The target is a MazG-like protein from Carnobacteriaceae.

Target sequence: MDINELVQRSDEIREQYHRIEQATQGEKWTIEQDTLAFLTDAGLLSRLIMDKTGSWPTGENNEKLLAHKIGENIWWLTILANQANINVEQALDTFLTETKTNLSN

Starting minibinder: SRLEEAARQRLRRVAGDPPAFHFIRAVSLARFFVALGKPEIAREALEGATEAYQAFAAAPPPEKGKRMDREILEEVRREVEQ

Computed backbone of the complex, before any changes:
Amino acid sequence: MDINELVQRSDEIREQYHRIEQATQGEKWTIEQDTLAFLTDAGLLSRLIMDKTGSWPTGENNEKLLAHKIGENIWWLTILANQANINVEQALDTFLTETKTNLSN
Amino acid sequence: SRLEEAARQRLRRVAGDPPAFHFIRAVSLARFFVALGKPEIAREALEGATEAYQAFAAAPPPEKGKRMDREILEEVRREVEQ
């Protein structure tokens, strides 16, 4: 899967969620709701990493949930980029290229 | 405001949502709103974290994990109440 396919598939899933949100609450989520959902899902991802390392154990096997949260957080980043009118591939290429250059100096 | 309304919606518990996960969401929100200088919504998030913690604290997680849960809650309380 390339970045363009990732963005396309991510948008298709968000569009299905928008239909559910429209049907259940009369409107799709706002950018504030999306952003706070990302924030809290990133918090859960961090919590699951600490579980895996033993820094903050749960006593349960959360390997599948951790993989799910990693995918979900990547998905949120593509959704937020789209809402901000930012091309994900370009943003990623720019960051990786410039950071590599800066670290080589 | 739209931001406060979004935060309150995110703090609502959903049926079947594990209290341990809700705890992390509420802690994340509390710290976020402390950083933004929004003490009223940060306090609401702290209340949500406290309630979620109480709902799962009797469950038998590893003792290290229990200590960390309690320590994080108390740290967030200090941040919100300052």

Every structure and every effect on binding described here comes from computation, not from an experiment.

## Step 1: Positions 10 and 61

How do the binder substitutions Arg10→Gln and Pro61→Thr affect the predicted favourability of binding?

Result: It goes up. In helix 1, Arg10 forms a salt bridge with target Asp41 and a hydrogen bond to Thr40. Gln10 trades these for a hydrogen bond to the target's Gln33 backbone and packing on Leu36, while Thr61, in a loop, only grazes target Thr58. Neither can be credited alone, and both enter the incumbent, the best design so far.

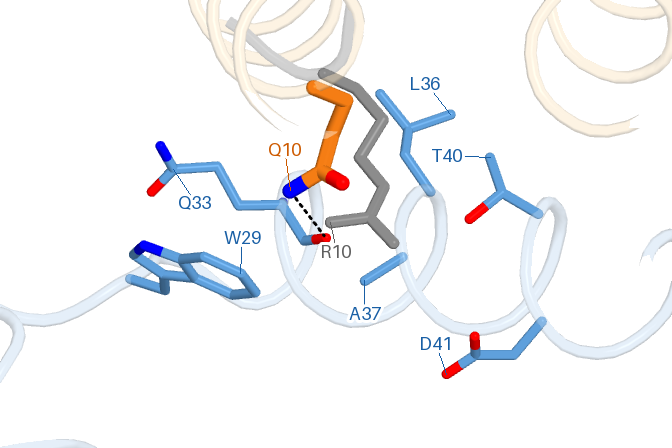
Arg10→Gln near target Gln33, Leu36, Thr40 and Asp41, with the old side chain in gray, the new in orange and target residues in blue. Dashes in these pictures mark polar contacts in a single prediction; a bond that most other predictions lack is treated as absent in the text.

## Step 2: Positions 3 and 69

By the best estimate, do Leu3→Asn and Asp69→Ile strengthen, weaken or preserve binding?

Result: They weaken it greatly, by this estimate. In the incumbent, Leu3 lies against target Glu32, and Asp69 in helix 4 hydrogen-bonds to target Trp56, which isoleucine's side chain cannot do. The variant has no reliable pose, so its contacts cannot be read.

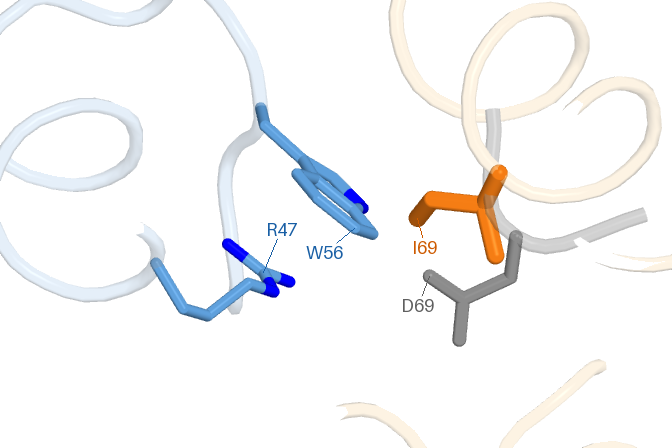
Asp69→Ile beside target Arg47 and Trp56, with the variant laid onto the incumbent's pose.

## Step 3: Positions 28 and 72

Do Ser28→Thr and Ile72→Thr weaken or strengthen the binder's modelled grip?

Result: They strengthen it. Ser28 in helix 2 only brushes target Leu39 and Gly43, whereas Thr28 packs against Leu39, plausibly through its extra methyl group. Thr72 keeps isoleucine's contact with target Trp56. Both carry forward.

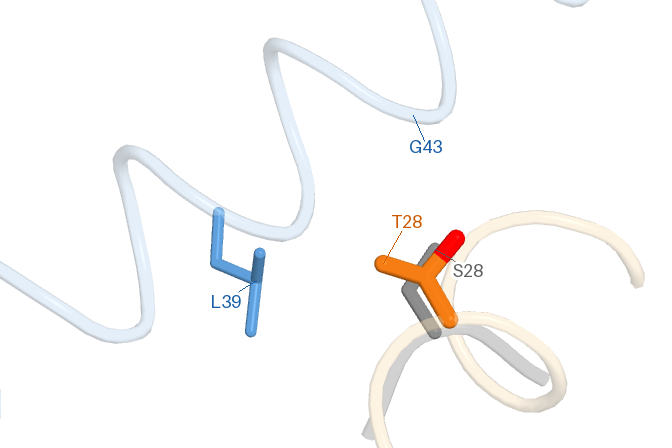
Ser28→Thr beside target Leu39 and Gly43.

## Step 4: Positions 25, 56 and 65

Is the variant with Arg25→Gln, Phe56→Tyr and Gly65→Leu predicted to be the better binder?

Result: No, predicted far worse. Gln25 still lies on target Thr40 and Leu44, but loses arginine's hydrogen bond to Thr40 and salt bridge to Asp41. Tyr56 finds no lasting contact. Leu65 reaches target Thr58 as binder Pro62 loses it, which suggests crowding. The incumbent stays.

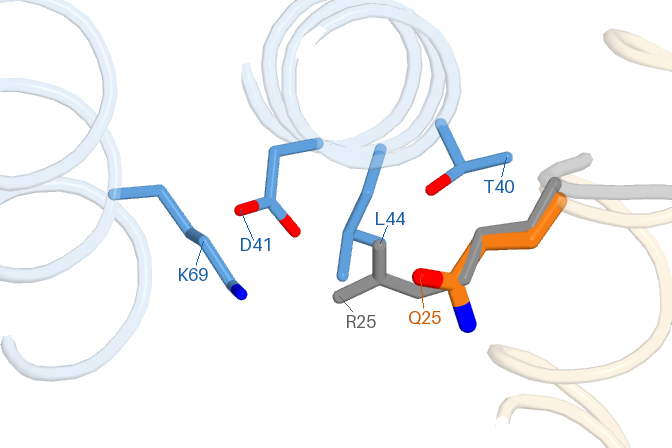
Arg25→Gln among target Thr40, Asp41, Leu44 and Lys69.

## Step 5: Positions 3, 24 and 29

Do Leu3→Ile, Ile24→Ser and Leu29→Lys reduce predicted affinity?

Result: Yes, it seems to fall sharply. Ile24 in helix 2 nestles among target Gly43, Leu44, Arg47 and Trp56, and the small, polar serine keeps only Arg47. Lys29 holds target Leu36 but loses Thr40, while position 3 stays marginal. Lost nonpolar packing is the likely cost, and none is kept.

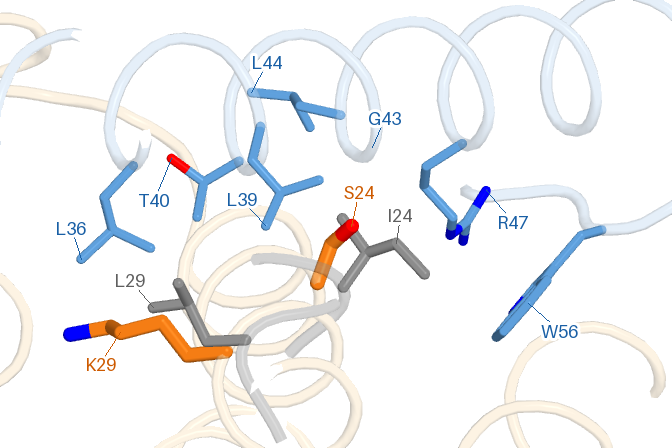
Ile24→Ser and Leu29→Lys facing target Leu36, Thr40, Gly43, Leu44, Arg47 and Trp56.

## Step 6: Positions 10 and 25

How does binding fare in the model with Gln10→Phe and Arg25→Ser?

Result: It becomes less favourable. Phe10 adds target Trp29 and Thr40 to glutamine's contacts with Leu36 and Ala37. Ser25, however, merely rests on target Thr40, without arginine's polar bonds or its reach to Leu44. The added packing apparently cannot make up the loss, and the incumbent stands.

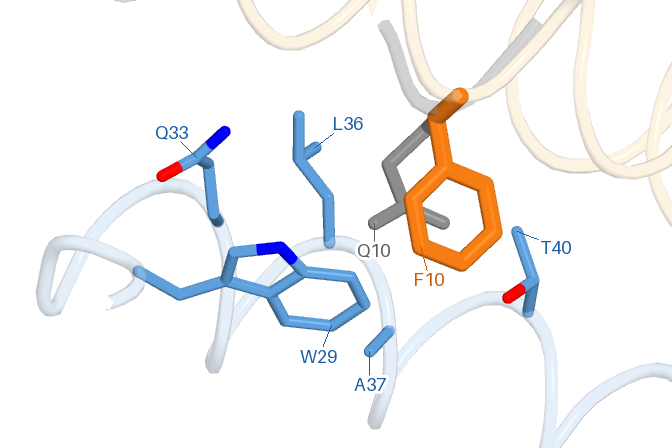
Gln10→Phe near target Trp29, Leu36, Ala37 and Thr40.

## Step 7: Positions 23, 62 and 68

Are Phe23→Leu, Pro62→His and Met68→Ile expected to strengthen, weaken or preserve binding?

Result: They roughly preserve it, by this estimate. His62 covers the same target loop as proline, Pro57 to Gly59, and Ile68 still meets target Trp56. Leu23 loses phenylalanine's contact with Trp56, so that contact may be dispensable. The incumbent is retained.

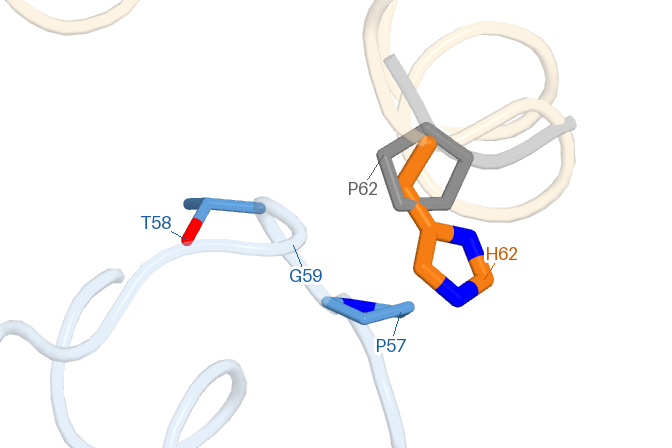
Pro62→His against target Pro57, Thr58 and Gly59.

## Step 8: Positions 3 and 25

Do Leu3→Asn and Arg25→Leu loosen or tighten the predicted grip?

Result: They loosen it. Asn3 skims target Glu32 and Leu36 much as leucine does, which points to position 25. Leu25 escapes arginine's proximity to the positive target Lys69, but gives up the Asp41 salt bridge, Thr40 hydrogen bond and Leu44 packing. That looks a poor trade, and the pair is dropped.

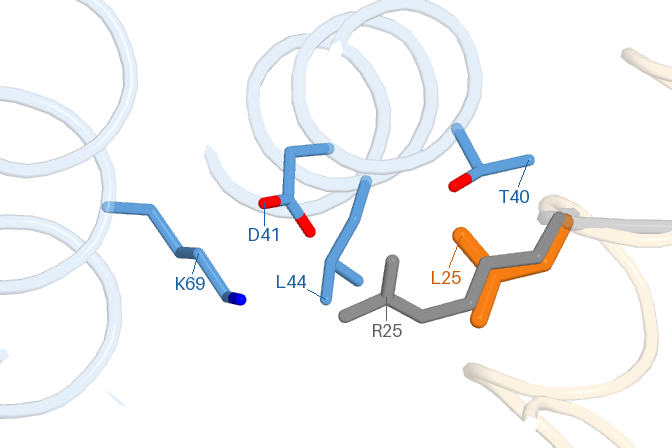
Arg25→Leu near target Thr40, Asp41, Leu44 and Lys69.

## Step 9: Positions 23 and 24

Do Phe23→Met and Ile24→Leu give a better predicted binder?

Result: No, predicted worse. Met23 loses target Trp56, and Leu24 keeps target Gly43, Arg47 and Trp56 but misses Leu44. Since position 23 shed the same contact without evident cost in step 7, isoleucine's shape at 24 may be what matters. Neither is adopted.

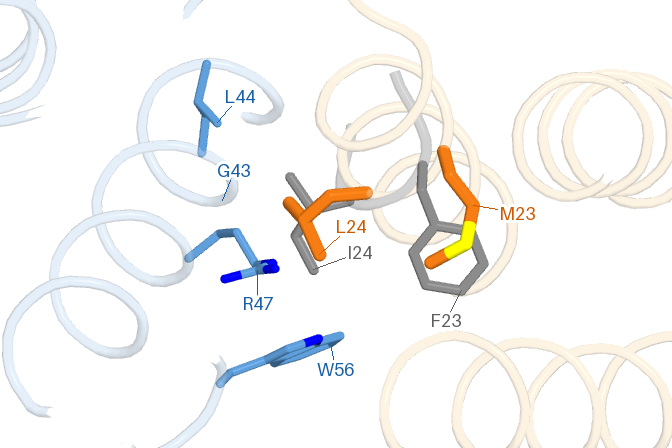
Ile24→Leu and Phe23→Met beside target Gly43, Leu44, Arg47 and Trp56.

## Step 10: Positions 14, 21 and 52

Do Val14→Ile, Phe21→His and Ala52→Gly reduce computed affinity?

Result: No, it seems to increase. His21 keeps target Leu44 but gives up phenylalanine's contacts with Leu48 and Leu65. Ile14 loses valine's faint touch on target Thr40, and position 52 stays off the interface. These contacts do not explain the gain, though a new salt bridge between binder Asp69 and target Arg47 may contribute. All three join the incumbent.

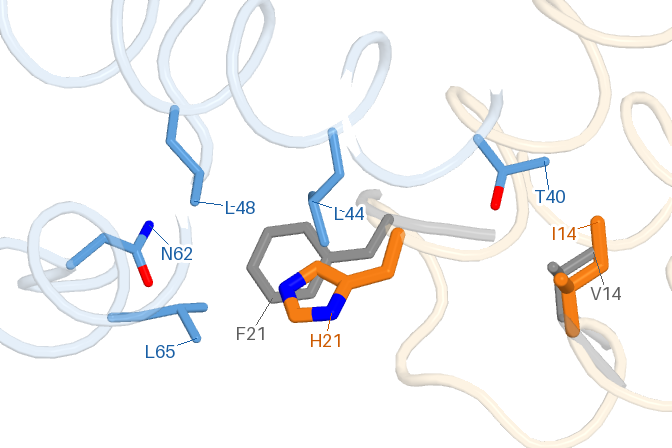
Phe21→His and Val14→Ile near target Thr40, Leu44, Leu48 and Leu65.

## Step 11: Positions 24 and 69

What do Ile24→Tyr and Asp69→Leu do to the predicted favourability of binding?

Result: It drops steeply. Tyr24 retains target Arg47 and Trp56 but loses Gly43 and Leu44, perhaps because its ring is too bulky to sit there. Leu69 makes no lasting contact, forfeiting the Arg47 salt bridge and Trp56 hydrogen bond. Either could be responsible, and both are discarded.

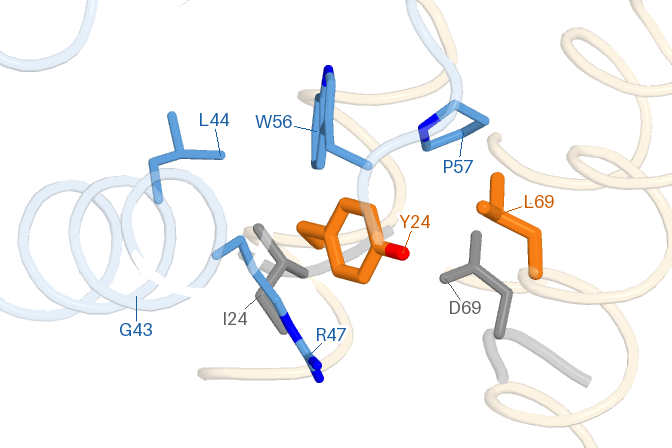
Ile24→Tyr and Asp69→Leu around target Gly43, Leu44, Arg47 and Trp56.

## Step 12: Positions 9 and 24

What is the best estimate for Gln9→Tyr with Ile24→Thr: stronger, weaker or unchanged binding?

Result: Much weaker, by this estimate. Tyr9 in helix 1 swaps target Gln33 for Trp29. Thr24 is branched like isoleucine and hydrogen-bonds to target Arg47, but loses Gly43, Leu44 and Trp56. A polar bond appears no substitute for filling this site, and the incumbent remains.

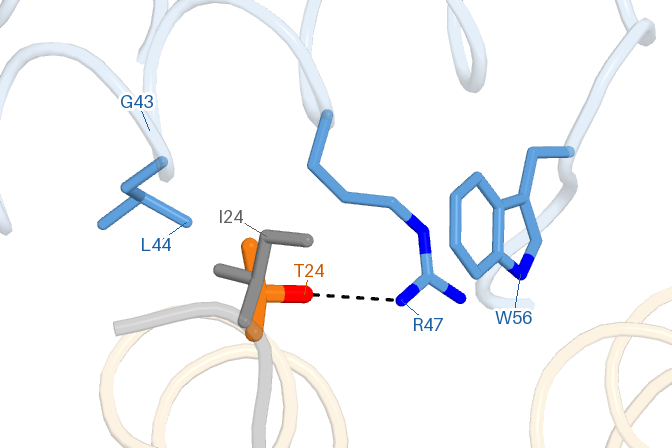
Ile24→Thr among target Gly43, Leu44, Arg47 and Trp56.

## Step 13: Positions 2, 10 and 25

Do Arg2→Leu, Gln10→Phe and Arg25→Leu weaken or strengthen the modelled hold on the target?

Result: They weaken it greatly. Leu2 loses arginine's slight contact with target Glu32, and Leu25 again lacks the bonds to target Thr40 and Asp41. Phe10 now only grazes target Ala37, so its broad packing in step 6 seems undependable. None carries forward.

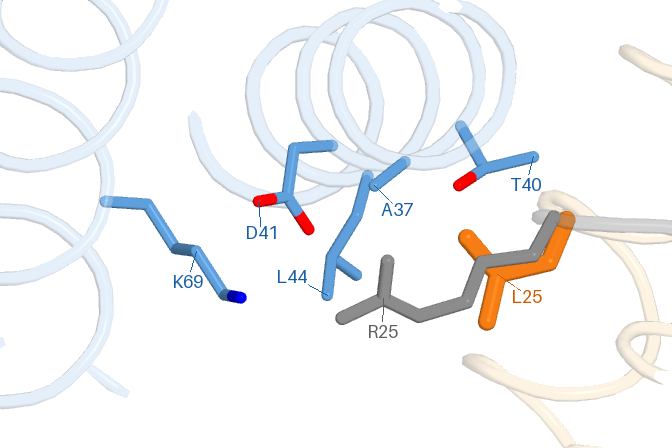
Arg25→Leu beside target Thr40, Asp41, Leu44 and Lys69.

## Step 14: Positions 23 and 29

Is the Phe23→Trp, Leu29→Tyr variant predicted to bind better?

Result: No, predicted worse. Trp23 keeps the contact with target Trp56. Tyr29 retains leucine's partners, adds target Leu39 and hydrogen-bonds to the Leu36 backbone. However, binder Arg25 loses its hydrogen bond to target Thr40, and Ile24 leaves Gly43. The larger rings may unsettle their neighbours, and the incumbent holds.

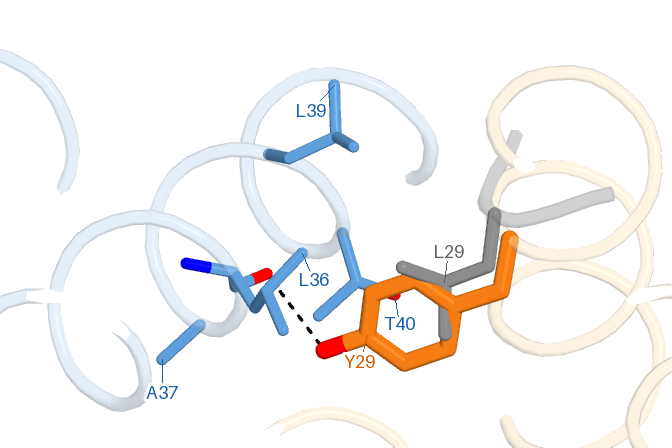
Leu29→Tyr against target Leu36, Leu39 and Thr40.

## Step 15: Positions 69 and 72

Do Asp69→Trp and Thr72→Val lower the expected affinity?

Result: Yes, it seems to decrease greatly. Val72 touches target Trp56 as threonine does. Trp69 packs there too, but without aspartate's hydrogen bond or its salt bridge to target Arg47. As isoleucine at 72 also served in earlier designs, losing the carboxylate is the likelier cause. Both are set aside.

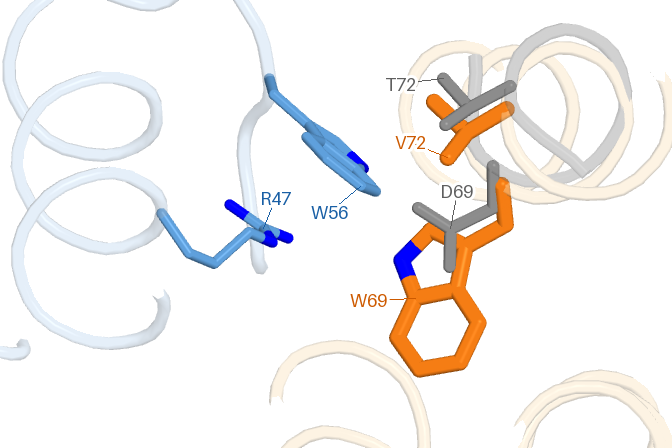
Asp69→Trp and Thr72→Val beside target Arg47 and Trp56.

## Step 16: Positions 9 and 33

How is the computed favourability of binding affected by Gln9→Glu and Phe33→Pro?

Result: It goes down sharply. Glu9 trades packing on target Gln33 for glancing contacts with Gln25, Trp29 and Gln33. Pro33 loses phenylalanine's contact with target Leu36 and, lacking a backbone NH, may distort helix 2. The incumbent is unchanged.

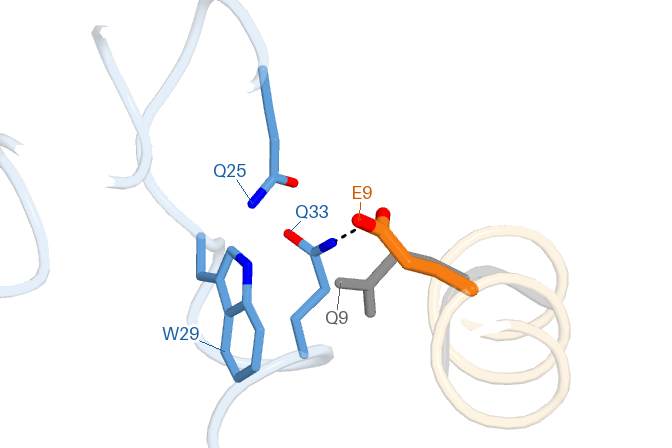
Gln9→Glu near target Gln25, Trp29 and Gln33.

## Step 17: Positions 23 and 29

Are Phe23→Val and Leu29→Arg estimated to strengthen, weaken or preserve binding?

Result: They weaken it substantially, by this estimate. Val23 loses target Trp56. Arg29 hydrogen-bonds to target Thr40 but abandons leucine's packing on Leu36 and Thr40, and binder Asp69 loses its salt bridge. As with lysine in step 5, a long charged side chain seems ill suited to this largely nonpolar patch. Neither is kept.

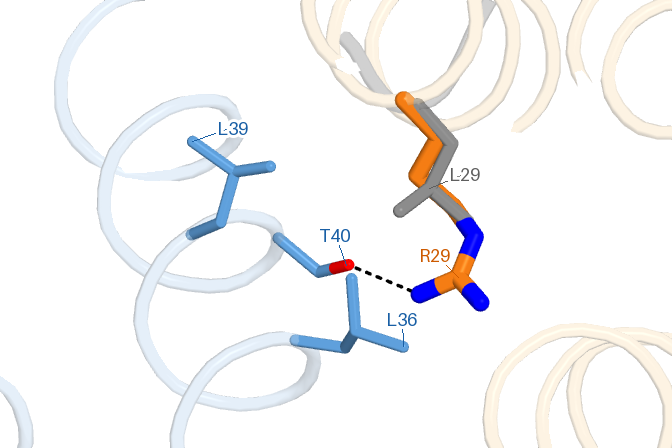
Leu29→Arg facing target Leu36, Leu39 and Thr40.

## Step 18: Positions 32 and 56

Do Phe32→Val and Phe56→Ser weaken or strengthen the predicted grip?

Result: Neither, it is essentially unchanged. Val32 keeps target Leu39 while losing Leu36, and Ser56 in helix 3 gives up target Thr58. Both rings appear dispensable, although new contacts, including a hydrogen bond from binder Arg13 to target Thr40, may compensate. The incumbent stays.

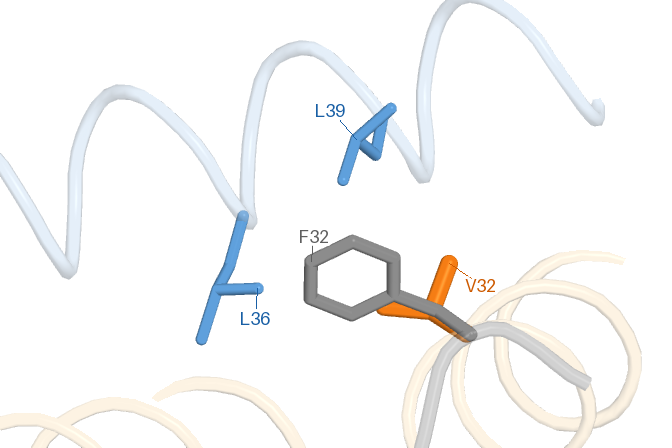
Phe32→Val beside target Leu36 and Leu39.

## Step 19: Positions 9 and 21

Do Gln9→Leu and His21→Phe make the better predicted binder?

Result: No, predicted worse. Leu9 adds target Trp29 while keeping Gln33, and Phe21 regains target Leu48 and Leu65. Yet the salt bridge from binder Asp69 to target Arg47 disappears, the reverse of step 10. Histidine may favour that bridge indirectly, though no variant isolates it. Both are dropped.

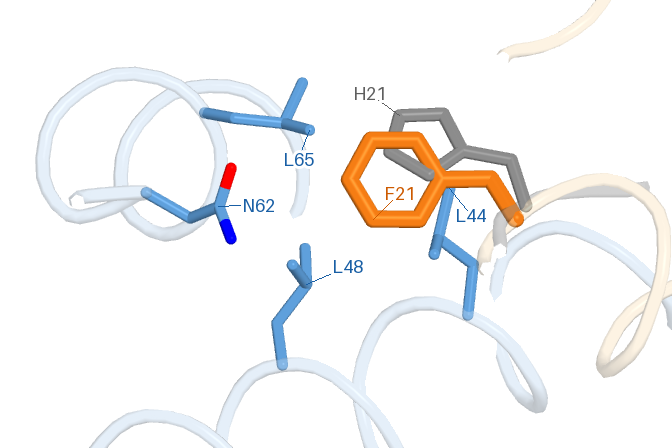
His21→Phe near target Leu44, Leu48 and Leu65.

## What the target wants

The best design is the incumbent from step 10, predicted to bind far better than the start, with a confidently modelled interface. It carries Arg10→Gln, Val14→Ile, Phe21→His, Ser28→Thr, Ala52→Gly, Pro61→Thr and Ile72→Thr.

Final sequence: SRLEEAARQQLRRIAGDPPAHHFIRAVTLARFFVALGKPEIAREALEGATEGYQAFAAAPTPEKGKRMDRETLEEVRREVEQ

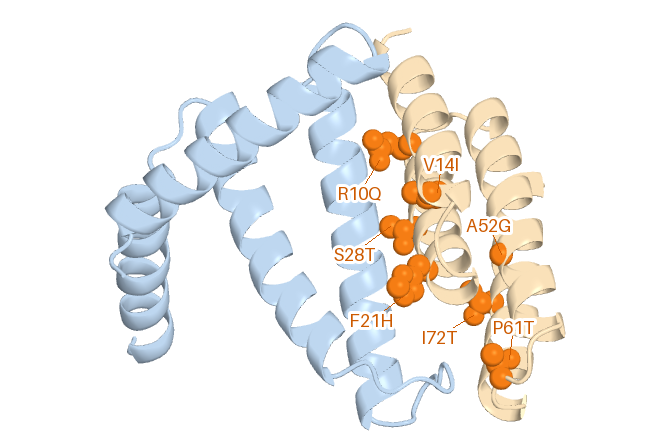
The final complex, with the target in pale blue, the binder in pale orange and side chains that differ from the start as orange spheres.

Because substitutions always come in groups, each preference is an inference. The predictions favour a closely fitted binder helix 2, with isoleucine at 24 among target Gly43, Leu44, Arg47 and Trp56, and leucine at 29 on target Leu36 and Thr40. They also favour two charged anchors: binder Arg25 for target Asp41 and Thr40, and binder Asp69 for target Arg47 and Trp56. Every variant replacing one of these four fares worse.

Around that core, the favoured binder has modest polar residues: Gln9 by target Gln33, Gln10 on Leu36 and Ala37, His21 on Leu44 and Thr28 on Leu39. Binder positions 23, 32, 56, 62 and 68 tolerate at least some change.

The predictions argue against removing either anchor's charge, changing the size or shape at 24, placing positive charge at 29, or putting proline in helix 2 at 33. Extra packing from a larger side chain is a poor bargain when it comes with weaker core contacts.